The target is the Gp37 protein from Moraxellaceae: MSQDQDIIEDYLARLKASHPHLSVIPTPDKPSSYALRHSIGELLVQYASSDYVDPTTTGGDYIGAPLRDLPQRRRLNIQITVVVKSLSGAHGATEVLSTVRNSLKKFRPRHCLTQVYFTGEGFLSENQGVWHYGLKTAVEKWEK

The starting design is a minibinder of 69 residues: STEEELEYWRAQLKFYQEMLEIFQRVLRKILNSKHPKKYRKLRRFVERQVADFKRRVRHAKRKIRELEQ

Two binder helices cover the site. One part of it is largely nonpolar, formed by target Y62, P66, L70, P71 and W142, with the charged D69 and K144 alongside. The other is the target loop from R108 to L113, whose backbone offers hydrogen bonds. All structures and outcomes here are computed predictions, and none is measured in an experiment. Each trial alters the working design, meaning the best binder so far.

Trial 1 models F to V at position 23, which appears to impair binding severely. Binder F23 lies against target L70, P71 and W142, whereas valine reaches only P71. The binder shifts, and its A11 and Q12 lose their packing on target R110. The large ring probably holds the helix in place by spanning the nonpolar patch, and F23 stays.

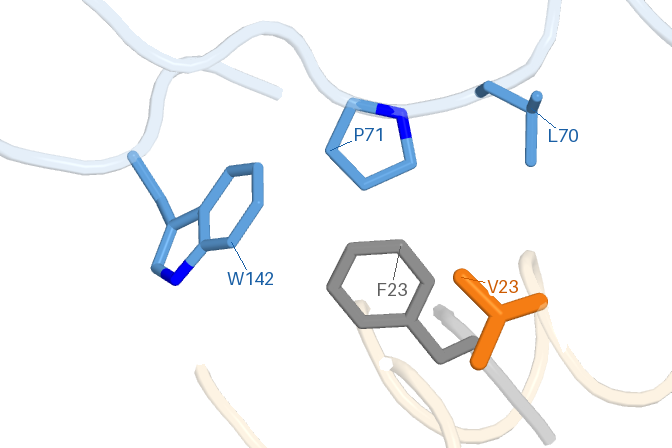
F to V at position 23, with the old side chain in gray, the new one in orange, and target L70, P71 and W142 in blue. Only one of the repeated predictions is pictured each time, with dashes for its possible hydrogen bonds; the discussion ignores those that don't recur across predictions.

In terms of predicted binding, L to R at position 42, in trial 2, is neither a gain nor a loss. The leucine touches target G59, P66 and L70, while arginine rests on L67. Binder K38 and Y39 leave target Y62, but binder R25 gains a salt bridge to target D69. These exchanges may cancel, and the working design keeps L42.

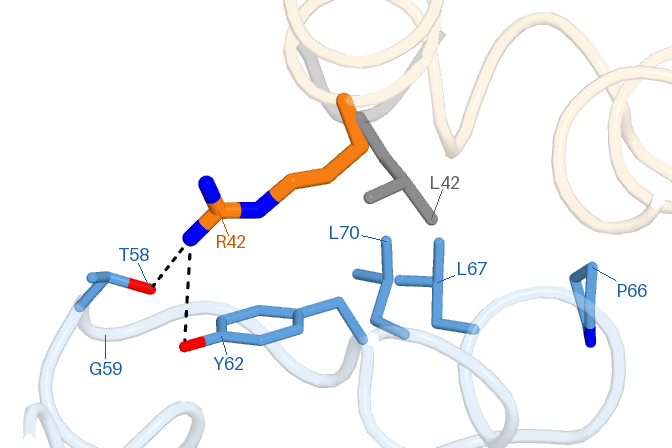
L to R at position 42, among target G59, Y62, P66, L67 and L70.

What A to T at position 11 does in trial 3 is boost predicted binding. Alanine touches only target R110; threonine also reaches H111. The slightly larger side chain may fit the loop more closely, outweighing a lost contact between binder L42 and target G59. T11 enters the working design.

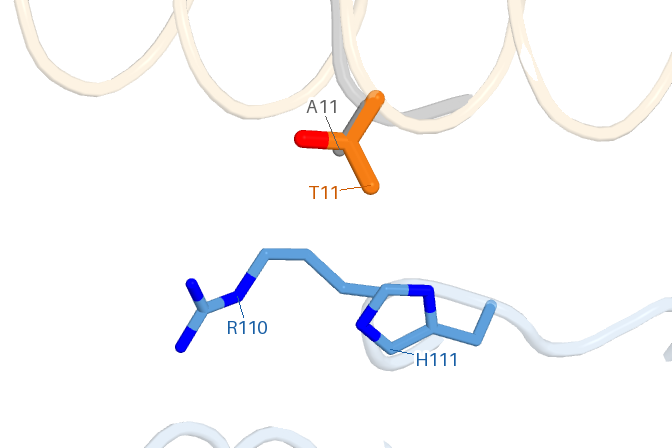
A to T at position 11, beside target R110 and H111.

Trial 4 models R to K at position 56, and it appears to weaken binding. Binder R56 sits near the like charge of target R108, but it also touches target L113 and hydrogen bonds to its backbone. Lysine keeps only the packing. The hydrogen bond seems worth more than relief from repulsion, and R56 is retained.

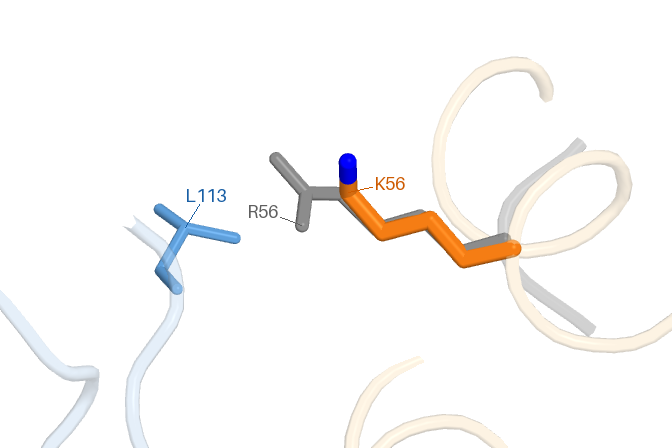
R to K at position 56, next to target L113.

For predicted binding, V to F at position 26, in trial 5, is a step backward. The ring keeps valine's contacts with target D69 and L70 and adds P66 and L67, while binder K29 stops packing against D69. Disturbing that neighbor may contribute, though the contacts give no firm explanation. V26 stays.

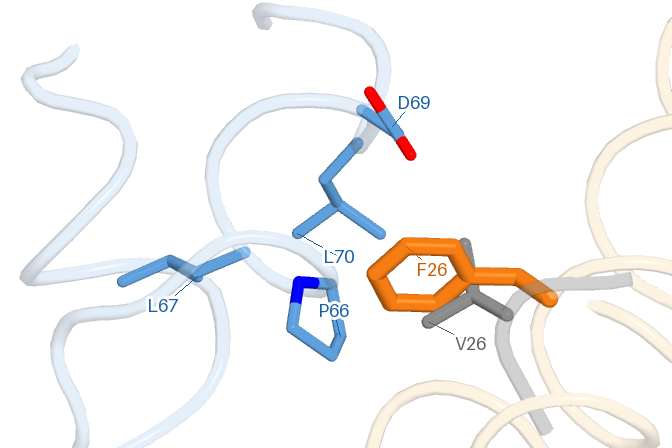
V to F at position 26, with target P66, L67, D69 and L70.

In trial 6, what F to M at position 53 does is strengthen computed binding. The phenylalanine lies on target L113 and W142, which methionine only grazes. Meanwhile binder Q49 settles against target W142, and binder E18 against target K144. A flexible side chain may let the rest of the interface seat better. M53 joins T11 in the working design.

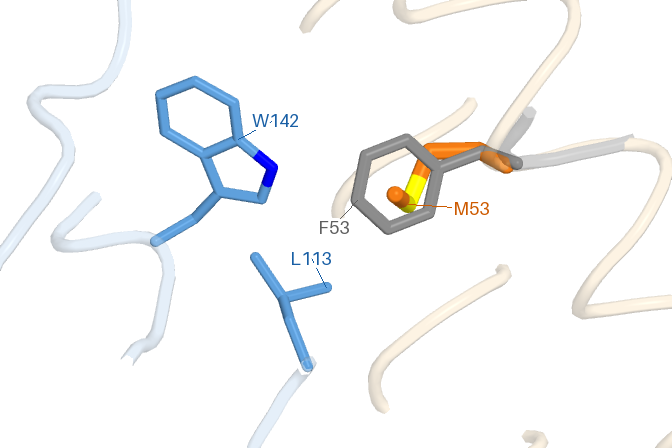
F to M at position 53, near target L113 and W142.

Trial 7 models V to Y at position 26 with K to M at position 38, and binding appears essentially unaffected. Tyrosine retains target D69 and L70 and adds packing and a backbone hydrogen bond at P66; methionine gives up lysine's faint touch on target Y62. Binder F23 and L42 both lose target L70, perhaps offsetting the gains. Neither substitution is kept.

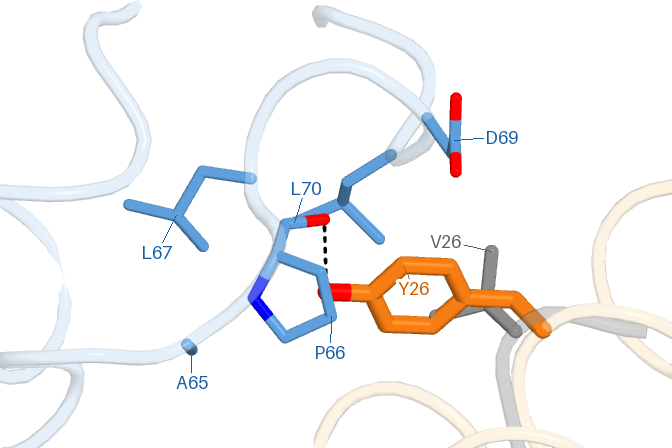
V to Y at position 26, with target A65, P66, L67, D69 and L70.

In terms of predicted binding, F to M at position 23, in trial 8, falls behind the working design. Methionine reaches the same target residues, L70, P71 and W142, yet binder L42 loses target L70 and binder E18 no longer packs against target K144. A flat, rigid ring probably supports this patch better than a flexible chain, and F23 remains.

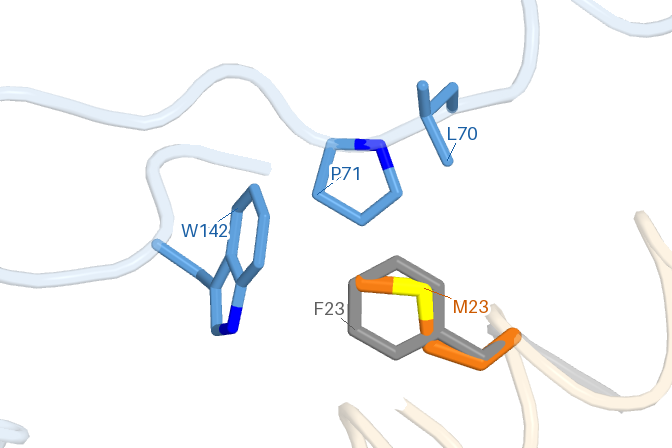
F to M at position 23, against target L70, P71 and W142.

Trial 9 pairs T to A at position 11 with Q to F at position 12, and what they do is sharply reduce predicted binding. The binder can no longer be placed reliably, so its new contacts are unknown. Previously both residues touched target R110, and Q12 hydrogen bonded to the backbone of target H111 and C112. Phenylalanine cannot make those bonds, a plausible cause, but the pair also undoes an earlier gain. Both are dropped.

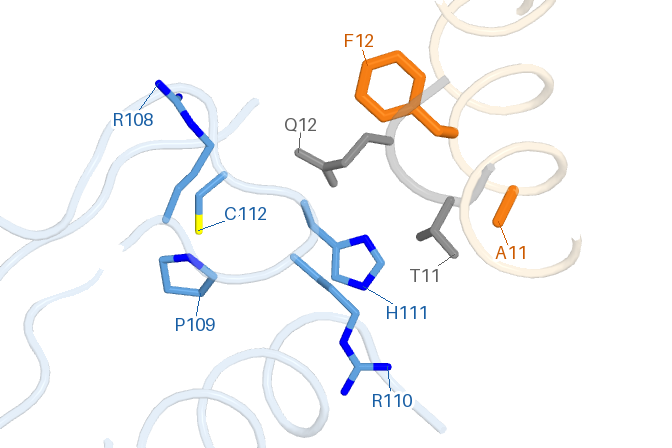
Q to F at position 12 and T to A at position 11, along the target loop from R108 to C112.

Modeled in trial 10 are K to H at position 41 and Q to L at position 49, which together appear to impair binding. Neither residue at 41 holds a lasting target contact, and leucine at 49 touches target W142 as glutamine does. Packing is lost between binder E18 and target K144, and between binder L42 and target L70. The cost may be indirect and cannot be assigned to either substitution; neither is kept.

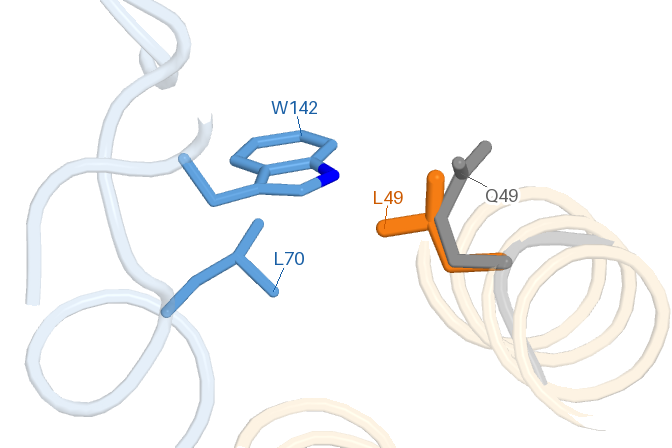
Q to L at position 49, near target L70 and W142.

For computed binding, trial 11, V to I at position 26 with R to M at position 56, is a large step backward. Isoleucine keeps valine's contacts with target D69 and L70, although binder F23 loses L70. Methionine merely brushes target R108, giving up both the packing and the hydrogen bond at target L113. That echoes trial 4, but either substitution may contribute, and the working design stands.

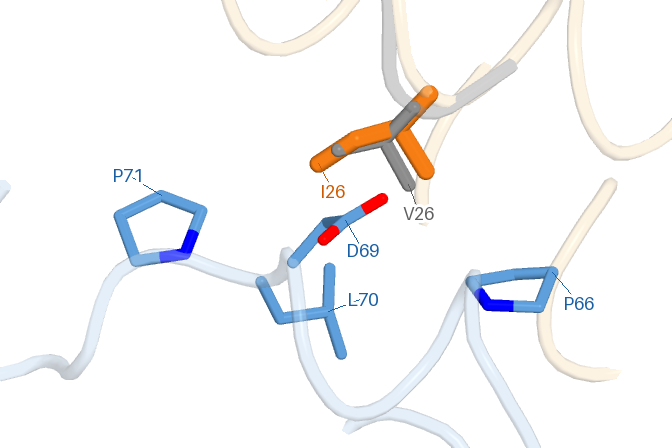
V to I at position 26, with target P66, D69, L70 and P71.

What F to V at position 23 and K to S at position 41 do in trial 12 is greatly reduce predicted binding. No dependable bound arrangement emerges. Binder K41 has no stable contact to lose, while valine at 23 is already very costly alone, so removing the ring from target L70, P71 and W142 is the likelier cause. The pair is discarded.

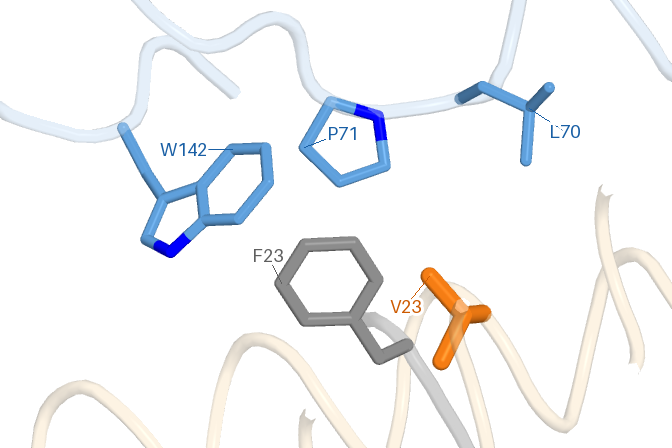
F to V at position 23, facing target L70, P71 and W142.

Trial 13 models Y to R at position 16 with F to Y at position 23, and binding appears severely impaired. Again the binder's placement is uncertain. Binder Y16 lightly touches target R108, C112 and L113, so arginine there could meet repulsion from R108, while tyrosine at 23 could push a hydroxyl into the nonpolar patch. The trial cannot separate these possibilities, and neither substitution is kept.

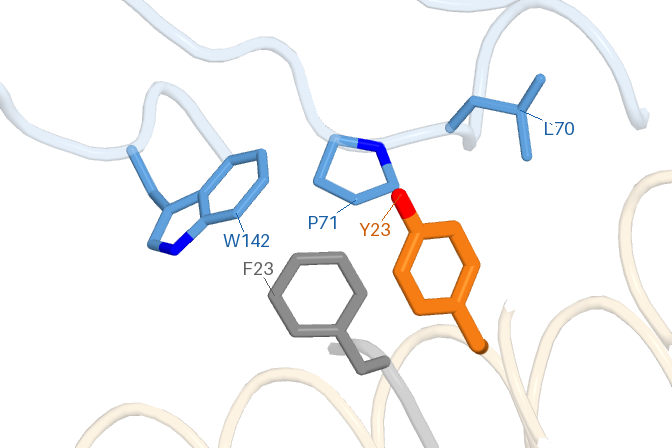
F to Y at position 23, beside target L70, P71 and W142.

In terms of predicted binding, R to Q at position 56 with K to E at position 61, in trial 14, is a setback. Position 61 makes no lasting target contact either way. Glutamine at 56 hydrogen bonds to target R108, as binder Y16 now does, but arginine's hold on target L113 is gone. The new bonds seem not to replace it, although the charge reversal at 61 may also matter. Both are dropped.

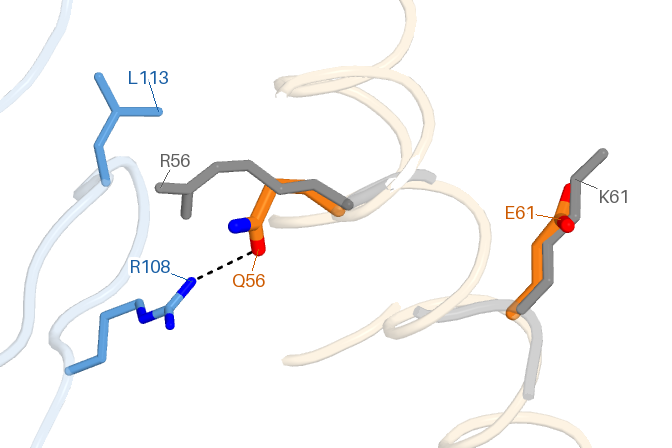
R to Q at position 56 and K to E at position 61, with target R108 and L113.

What Y to E at position 8 does in trial 15 is cut predicted binding steeply. Tyrosine lies against target R110 and hydrogen bonds to the backbone of target R108. Glutamate, despite a charge that complements those arginines, finds no stable partner, and binder T11 and Q12 also come away from R110. The tyrosine probably anchors this end of the helix, and it stays.

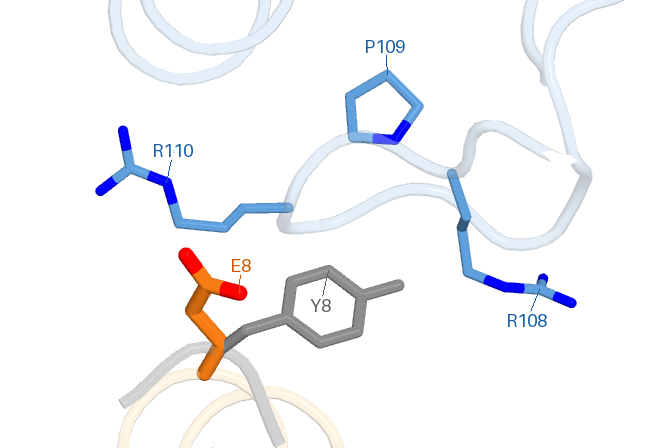
Y to E at position 8, beside target R108, P109 and R110.

Trial 16 models F to Y at position 15 with I to A at position 22, and the pair appears to enhance binding. Tyrosine keeps the ring's contact with target H111, adds L113, and hydrogen bonds to the backbone of target W142. Alanine retains target K144 but not P71, and binder E18 loses its salt bridge to K144. The new hydrogen bond is a plausible source of the gain, but reduced bulk at 22 may help too. Both are carried forward.

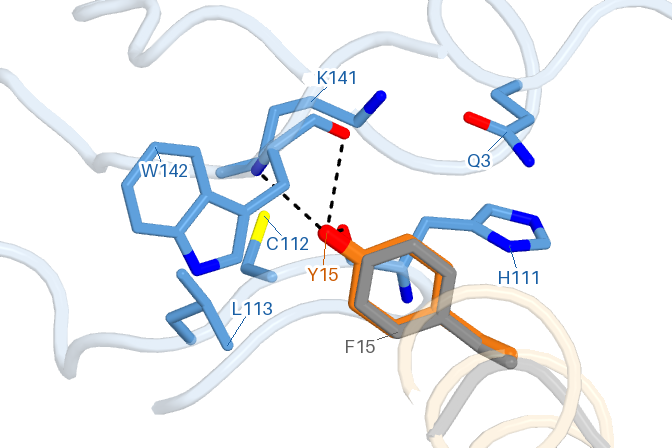
F to Y at position 15, among target H111, C112, L113, K141 and W142.

The best design overall carries T11, Y15, A22 and M53: STEEELEYWRTQLKYYQEMLEAFQRVLRKILNSKHPKKYRKLRRFVERQVADMKRRVRHAKRKIRELEQ

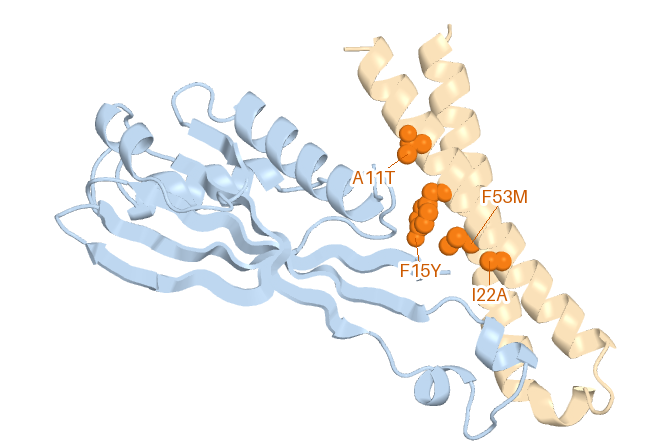
The whole final complex, with the target in pale blue, the binder in pale orange, and side chains that differ from the start as orange spheres.

This design is predicted to bind far better than the starting one, and its interface is modeled with confidence. Along the target loop, the predictions favor side chains that both pack and hydrogen bond to backbone: binder Y8 bonds to target R108, Q12 to target H111 and C112, and R56 to target L113. Binder Y15, tested only together with A22, does the same at target W142. Threonine is preferred to alanine at binder position 11, and methionine to phenylalanine at 53.

On the nonpolar patch, the predictions favor phenylalanine at binder position 23, accompanied by the hydrophobic M19, V26, L42 and F45. They argue against a small or flexible side chain at 23, phenylalanine at 26, and giving up the backbone hydrogen bonds at 8, 12 or 56, even where the replacement looks better matched in charge.